# Designing a Minibinder for the Transcriptional Regulator HosA

The target is the transcriptional regulator HosA, from Comamonadaceae.

Target sequence: MRKPLKVKLDYVTVTLDVMNERVKSQASSIYERECGVTLREVRLLRFIGSEPGLTLTRLIEQTYLEKTLASKAITALVRRGLVVRSVGTEDARQINLELTDAGVDTVMSAEPIGRFAESTFRSALTAEEQAVFERCLQKLIQSGDEIVARVEEHLLRSRARRAA

Starting binder, 64 residues: KSEIEKLFEEYQKRAVNAVDGKSLRKVFREFAKGLSEDEKEELYGKYLNLRDILGFDDDEDDER

Co-folded model of the target and the binder:
Amino acid sequence: MRKPLKVKLDYVTVTLDVMNERVKSQASSIYERECGVTLREVRLLRFIGSEPGLTLTRLIEQTYLEKTLASKAITALVRRGLVVRSVGTEDARQINLELTDAGVDTVMSAEPIGRFAESTFRSALTAEEQAVFERCLQKLIQSGDEIVARVEEHLLRSRARRAA
Amino acid sequence: KSEIEKLFEEYQKRAVNAVDGKSLRKVFREFAKGLSEDEKEELYGKYLNLRDILGFDDDEDDER
């Protein structure tokens, strides 16, 4: 067997991913049993319900889902009678999304479950800790949006030093 | 707008809520009926884009 590499494992993104995956797995099981939808599906339904006429393009942007995955998930919701698609009135290349009555019923049945789960999850933190955490999350989201540009610049500078 | 663009918009309105690739393709064949080969080719390209947007797999033949 190989010797362990001397690498660091203290990536904050790994910790966040582990936390998120654990919560997602448990939440999805509850939603599937109680509401007949997965966590991904209920999140999509909430986005659509909060902004009737939301475009598929905008939904993909807001959820950061891979495009094909999002398209297939929406088609599954249409097949189940929870979502309808329509052609955009101002841009026929856009596909607008709306909930059906059944889709609204699904979101509303899931809402007390979701709010209780959210409140319970947050209760591990004091109110002060929650406020700081929310601010830190926003800062890290913004920093992450810039990471590709910063890494590319770093790599270009490294190549320029070697060429000199 | 071209006649093919207008035809595709009508197809799209009818097909936008399709839930499987077979029904999407069946409706497409109805809209493509009577078109020249050049017109079918143009419309077929737009159909393929819609199929991909809607997330349908195409493990079967791609008949026009």

Every structure and every binding outcome described here is computed from modelled complexes of target and binder; none has been measured.

1. The first design carries a single mutation, N49F, in the binder's helix 3. The starting binder has no reliably modelled placement on the target, so nothing firm can be said about what Asn49 touches. The mutation is expected to help, and N49F is carried forward as the best design so far. In the new model Phe49 rests against the target's Arg93, in a loop. A likely reason is that a large aromatic ring offers far more contact surface than a small polar amide.

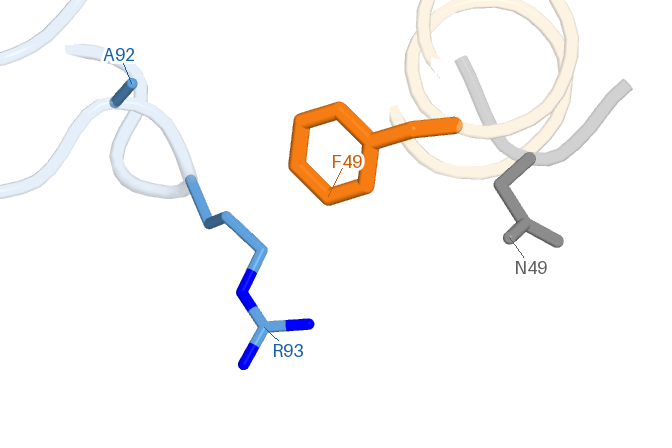
Close-up of N49F, with the old side chain in gray, the new one in orange and the target's Ala92 and Arg93 in blue. The close-ups each come from a single predicted structure, whose polar contacts are dashed; the description keeps to bonds found in a majority of the models.

2. This design combines V16T + D52N. Val16, in helix 1, packs against the target's Arg85, Ser86, Val87 and Ile95, all on strands, and its backbone hydrogen-bonds to Arg85. Asp52, in helix 3, forms a salt bridge with the target's Lys67. The pair is predicted to diminish binding, so the best design so far stays as it was. The model no longer places either new residue with confidence. Threonine is more polar than valine, and asparagine lacks the charge needed to pair with lysine; either change could contribute, and the design does not separate them.

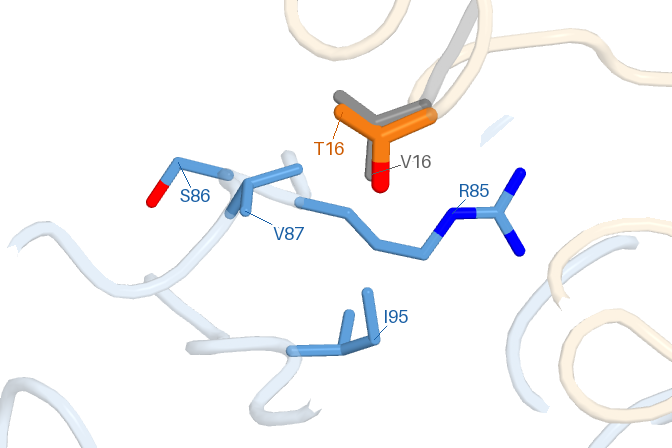
Close-up of V16T beside the target's Arg85, Ser86, Val87 and Ile95.

3. Here the mutations are N17L + F56M. The side chain of Asn17, in helix 1, hydrogen-bonds to the backbone of the target's Arg85 and also packs on that residue. Phe56, in the loop after helix 3, packs on the target's Thr75. By the score this design is level with the best design so far, which is kept. Leu17 and Met56 make only slight contact with the target, while the binder's Ile53 now packs on the target's Leu56. That gain may offset the weaker contacts, since leucine cannot replace the side-chain hydrogen bond of asparagine.

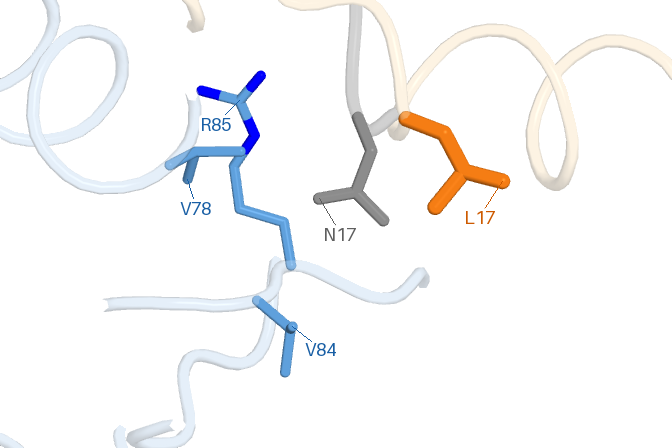
Close-up of N17L near the target's Val78, Val84 and Arg85.

4. V19A + L54A trims two aliphatic side chains. Val19, in the loop after helix 1, packs on the target's Val78 and Arg79 and makes a backbone hydrogen bond to Arg79. Leu54, in helix 3, packs on Arg85 and makes a backbone hydrogen bond to Thr75. Predicted binding is essentially unchanged, and neither mutation is carried forward. Both backbone hydrogen bonds survive, but Ala19 loses Val78 and Ala54 loses Arg85, as expected of a shorter side chain. Elsewhere, Gln12, Asn17 and Phe49 gain packing contacts, which may compensate.

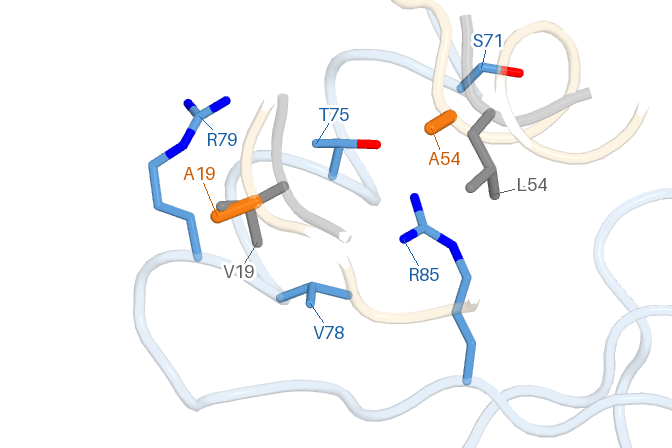
Close-up of L54A and V19A with the target's Ser71, Thr75, Val78, Arg79 and Arg85.

5. The next design joins L54V + G55A. Leu54 has the contacts just described, with Thr75 and Arg85; Gly55, which begins the loop after helix 3, lies only lightly against the target's Ser71 and Lys72. The score barely separates this design from the best design so far, which remains in place. Val54 keeps both of the old contacts, and Ala55 packs on Ser71, plausibly because it has a methyl group where glycine has none. The binder's Asp57 gains a salt bridge with the target's Lys72 while Asp52 loses its own with Lys67, so the charge pairing roughly balances.

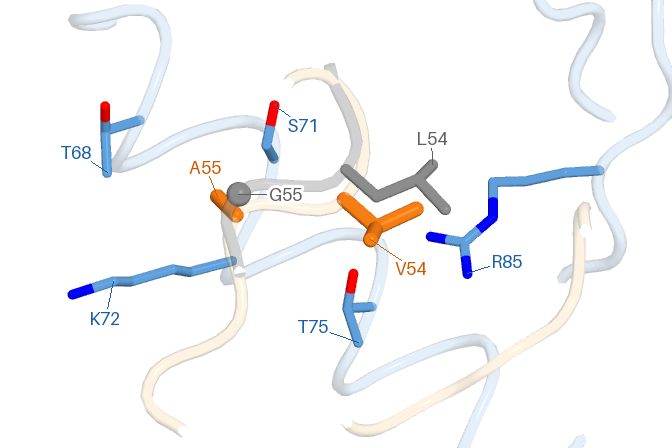
Close-up of L54V and G55A with the target's Thr68, Ser71, Lys72, Thr75 and Arg85.

6. E9M + I53N changes one position in helix 1 and one in helix 3. Glu9 has no lasting contact with the target. Ile53 packs on the target's Ile95 and makes a backbone hydrogen bond to Ser71. This design is superior by the score and becomes the best design so far, with both mutations carried forward. Met9 still finds no lasting partner, and Asn53 keeps the contacts of Ile53. The one gain is that Phe49 now also packs on Ile95. These contacts do not fully explain the improvement, nor show which mutation matters more.

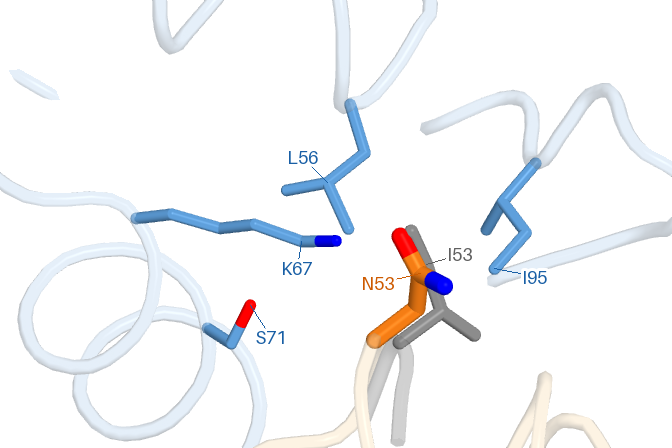
Close-up of I53N with the target's Leu56, Lys67, Ser71 and Ile95.

7. A single mutation, L50F, enlarges a side chain in helix 3. Leu50 only grazes the target's Ile95. The design is predicted to bind more weakly, and the best design so far is retained. Phe50 touches Ile95 no more firmly than leucine did. Meanwhile Val16 loses its packing on Ile95, and Phe49 loses both Arg93 and Ile95; a new hydrogen bond from the side chain of Gln12 to the backbone of Ala92 does not make up for this. The larger ring may be crowding its neighbours.

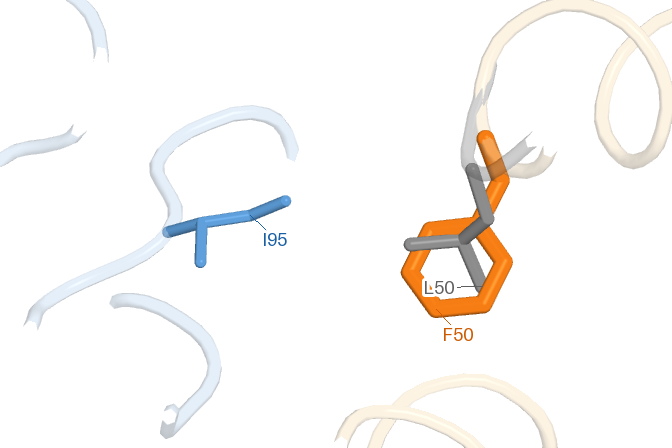
Close-up of L50F beside the target's Ile95.

8. In Q12A + K46L, two polar side chains become nonpolar. Gln12, in helix 1, packs on the target's Val87, while Lys46, in helix 3, has no lasting contact. The combination is predicted to boost binding, and both mutations join the best design so far. Ala12 now packs on the target's Ala92, and Leu46 on Ala92 and Arg93. Met9 gains contacts with Asp91 and Ala92, and Lys13 with Val87. Removing a positive charge near Arg93 while adding a nonpolar side chain is a plausible benefit, though the two mutations are not tested apart.

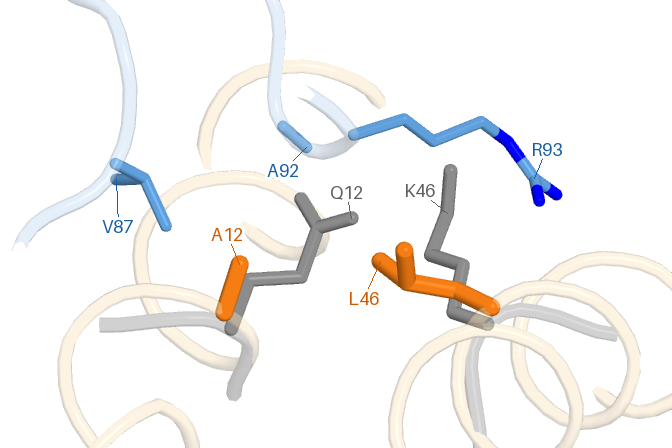
Close-up of Q12A and K46L with the target's Val87, Ala92 and Arg93.

9. L46V + N53F alters two helix 3 positions. Leu46 packs on the target's Ala92 and Arg93. Asn53 hydrogen-bonds to Lys67 and, through its backbone, to Ser71. By the score this design is far inferior, and the best design so far does not change. Val46 loses its lasting contacts, in keeping with its shorter side chain. Phe53 packs on Leu56, Thr57, Lys67 and Ile95 and keeps the backbone bond to Ser71, but gives up the hydrogen bond to Lys67. More packing at position 53 clearly does not rescue the pair, and the share of each mutation is unknown.

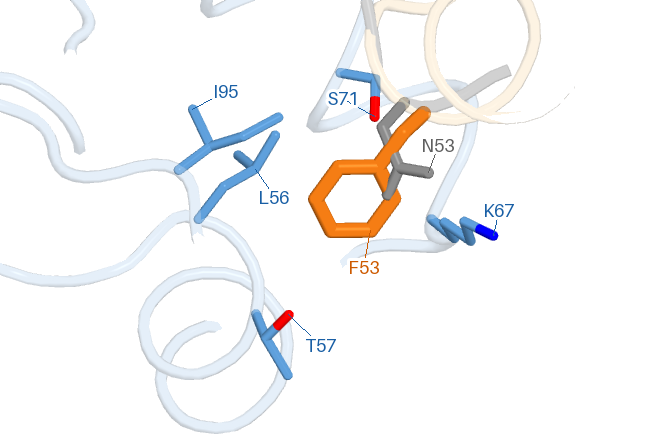
Close-up of N53F with the target's Leu56, Thr57, Lys67, Ser71 and Ile95.

10. Three mutations come together in K22E + D52S + E60I. Lys22, in helix 2, and Glu60, in the loop after helix 3, have no lasting contact with the target; Asp52 forms its salt bridge with Lys67. The predicted binding hardly moves, so the best design so far stands. Ser52, which carries no charge, only brushes Lys67 and Ser71. Asp57 also loses its salt bridge with Lys72, but the neighbouring Asp58 forms one instead, which may soften the loss of charge pairing.

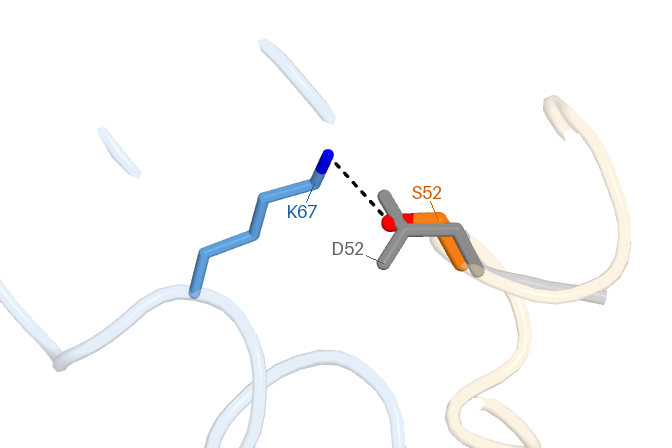
Close-up of D52S beside the target's Lys67.

11. V19W + D52N + L54Y introduces two large aromatic side chains. Val19 packs on the target's Val78 and Arg79, with a backbone hydrogen bond to Arg79; Asp52 pairs with Lys67; Leu54 packs on Arg85, with a backbone hydrogen bond to Thr75. The set is expected to hurt badly and is not carried forward. Trp19 and Tyr54 keep their backbone hydrogen bonds, and Tyr54 even adds packing on Ile95. However, Val16 loses Ile95, and Asn17 loses all its contacts with Arg85. The added bulk may disturb these neighbours, but no single mutation can be blamed.

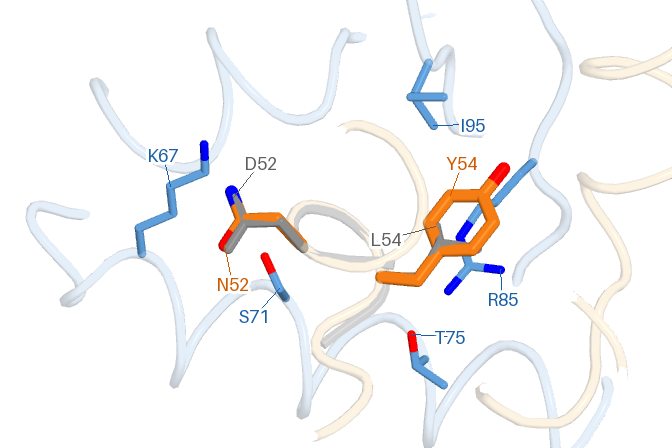
Close-up of L54Y and D52N with the target's Lys67, Ser71, Thr75, Arg85 and Ile95.

12. K22E is now tried alone. Lys22 lies in helix 2, without lasting contact with the target. The score shows no real change, and the best design so far is kept. Glu22 has no lasting contact either, so reversing the charge here appears to matter little. A backbone hydrogen bond from Gly55 to Lys72 disappears, with no visible penalty.

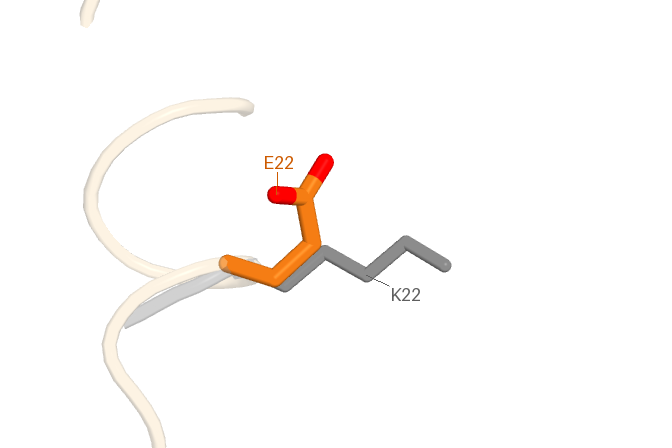
Close-up of K22E, where no target residue is close enough to be drawn.

13. K26A + K33P + L50F brings back a mutation already seen, on a changed background. Lys26, in helix 2, and Lys33, in a loop, have no lasting contact with the target, and Leu50 only grazes Ile95. This design is predicted to bind more tightly and becomes the best design so far, with all three mutations carried forward. Phe50 now packs on the target's Val87 and Ile95, although Asn17 loses its contacts with Arg85 and Val19 its packing on Val78. The ring may fit better now that positions 12 and 46 carry Ala and Leu. Ala26 and Pro33 touch nothing on the target, and their share is unknown.

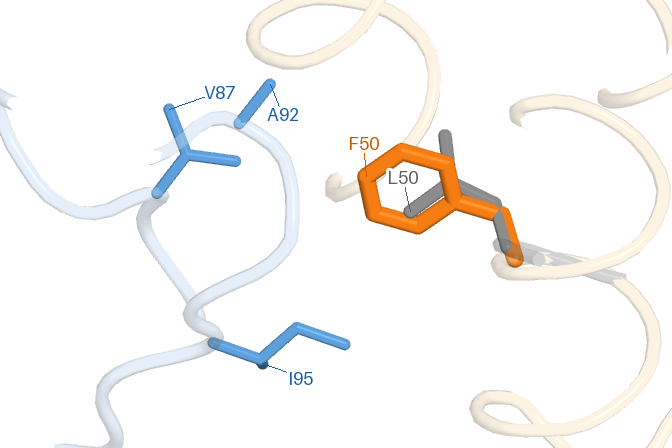
Close-up of L50F with the target's Val87, Ala92 and Ile95.

14. This design pairs A12V + D57Y. Ala12 packs on the target's Ala92, and Asp57, in the loop after helix 3, forms a salt bridge with Lys72. Binding is predicted to drop sharply, and the best design so far is unchanged. Val12 gains Val87 and keeps Ala92, but Met9 loses both Asp91 and Ala92. Tyr57 only skims Thr68 and, being uncharged, cannot replace the salt bridge. Both mutations may contribute.

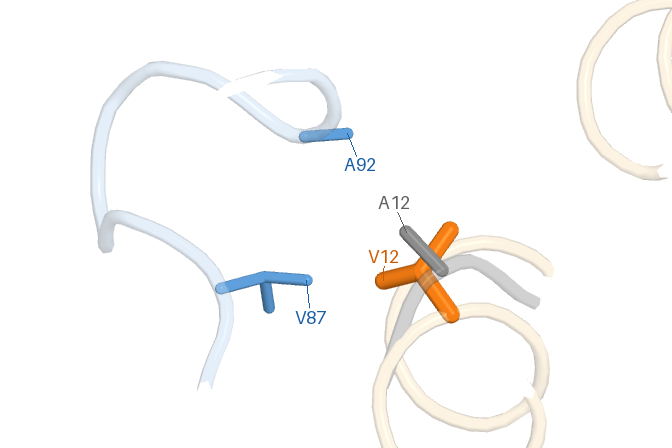
Close-up of A12V beside the target's Val87 and Ala92.

15. V16A + F49M shrinks one side chain and removes an aromatic ring. Val16 packs on Arg85, Ser86, Val87 and Ile95 and makes a backbone hydrogen bond to Arg85; Phe49 packs on Arg93 and Ile95. The pair is inferior by the score and goes no further. Ala16 retains only the backbone hydrogen bond, and Met49 only Arg93. Less nonpolar contact with the strands is the likely reason, shared between the two positions in unknown proportion.

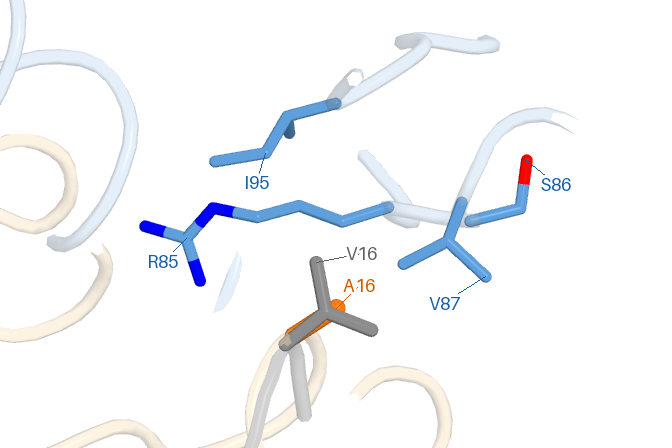
Close-up of V16A with the target's Arg85, Ser86, Val87 and Ile95.

16. G45E + L54V affects helix 3 twice. Gly45 lies lightly against the target's Arg93; Leu54 packs on Arg85, with a backbone hydrogen bond to Thr75. The design is expected to hurt binding, leaving the best design so far in place. Glu45 makes no firmer contact with Arg93, despite its opposite charge. Val54 keeps Arg85 but loses its bond to Thr75, which Gly55 takes over. The contacts do not clearly explain the decline.

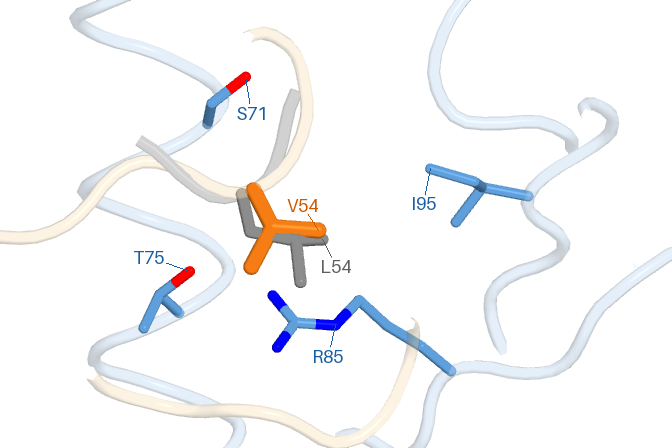
Close-up of L54V with the target's Ser71, Thr75, Arg85 and Ile95.

17. K13R swaps one positive side chain for another in helix 1, where Lys13 barely reaches the target's Val87. Predicted binding is about equal, and the mutation is not carried forward. Arg13 packs more firmly on Val87, and Ala12 gains contact there too, yet the score does not reward it.

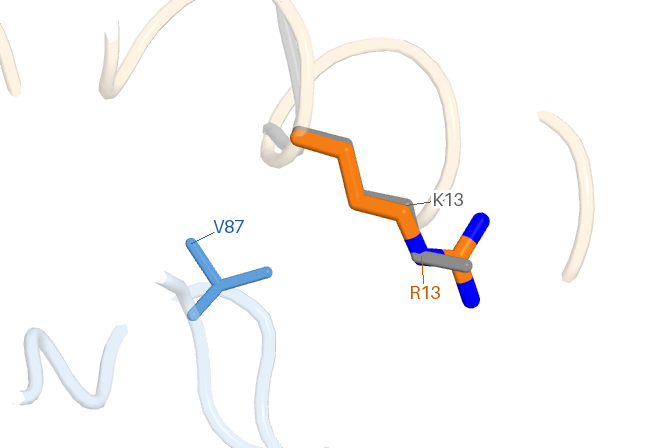
Close-up of K13R beside the target's Val87.

18. A12V returns, this time alone; Ala12 packs on the target's Ala92. It is predicted to diminish binding, so alanine stays. Val12 again adds Val87, while Met9 again loses Asp91 and Ala92, and Leu46 loses Arg93. The extra bulk probably costs its neighbours more than it gains.

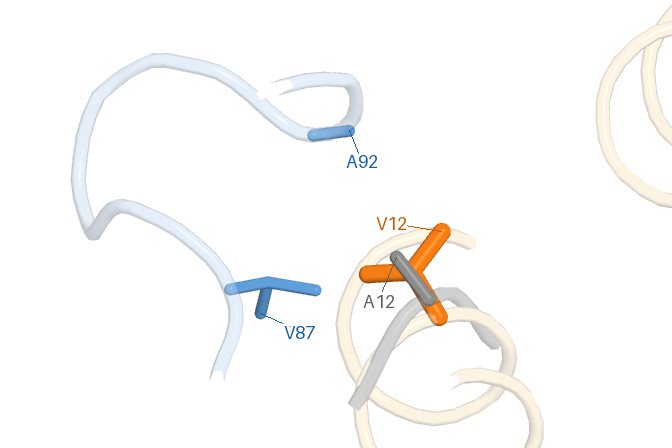
Close-up of A12V, tested alone, with the target's Val87 and Ala92.

19. V19T puts a polar side chain of similar size in the loop after helix 1. Val19 packs on the target's Arg79 and makes a backbone hydrogen bond to it. The score is nearly the same, and valine is kept. Thr19 preserves both contacts, which fits the lack of change; a new salt bridge between the binder's Lys1 and the target's Glu90 brings no clear gain.

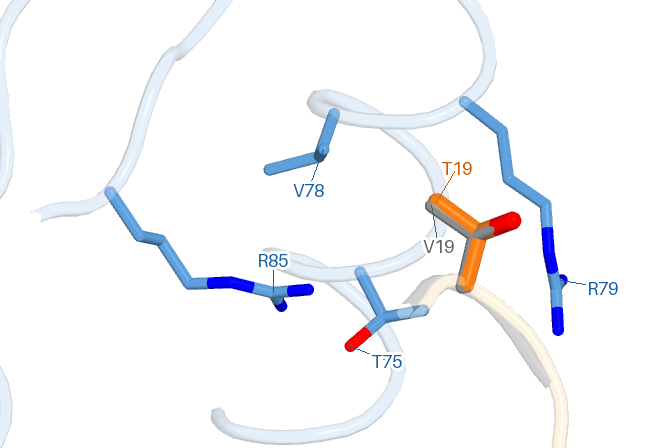
Close-up of V19T with the target's Thr75, Val78, Arg79 and Arg85.

The overall best is therefore the design from paragraph 13, which carries N49F, E9M, I53N, Q12A, K46L, K26A, K33P and L50F. It is predicted to bind far better than the starting binder, and its interface is modelled with confidence.

Final binder: KSEIEKLFMEYAKRAVNAVDGKSLRAVFREFAPGLSEDEKEELYGLYLFFRDNLGFDDDEDDER

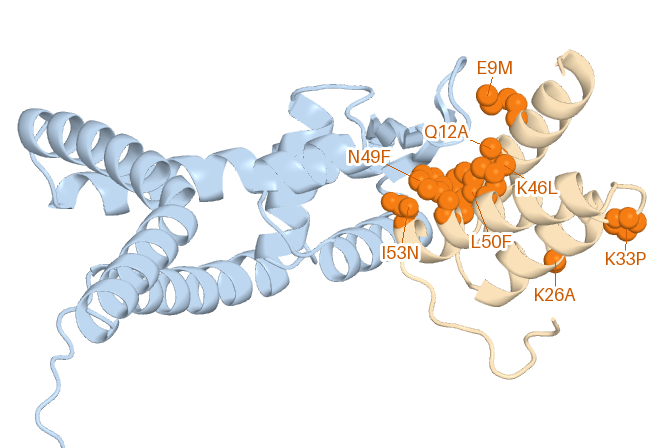
The whole final complex, with the target in pale blue, the binder in pale orange and the side chains that differ from the start as orange spheres.

**What this target wants from a binder**

The predictions favor a nonpolar patch against the target's strands and the loop between them. Val16 supplies a branched aliphatic side chain for Arg85, Ser86, Val87 and Ile95; Thr and Ala both fare worse there, though each came with a second mutation. Phe suits position 49, facing Arg93 and Ile95. Phe also suits position 50, but only after positions 12 and 46 had changed. Position 46 favors Leu, and position 12 a small Ala, since Val is predicted to be worse even alone.

Around the target's helices, polar and charged groups matter more. Asn53 can hydrogen-bond to Lys67, and Asp57 can pair with Lys72. Leu54 packs on Arg85, but Ala and Val were each tolerated in one pair, so its exact shape looks less critical. Position 19 accepts Ala or Thr, probably because its backbone makes the lasting hydrogen bond.

What to avoid is extra bulk where neighbours are already packed, as at position 12, and probably large aromatics at 19, 53 and 54, which appear only in combinations that fare far worse. New contacts alone are a poor guide: several designs gain them and are still predicted to bind more weakly.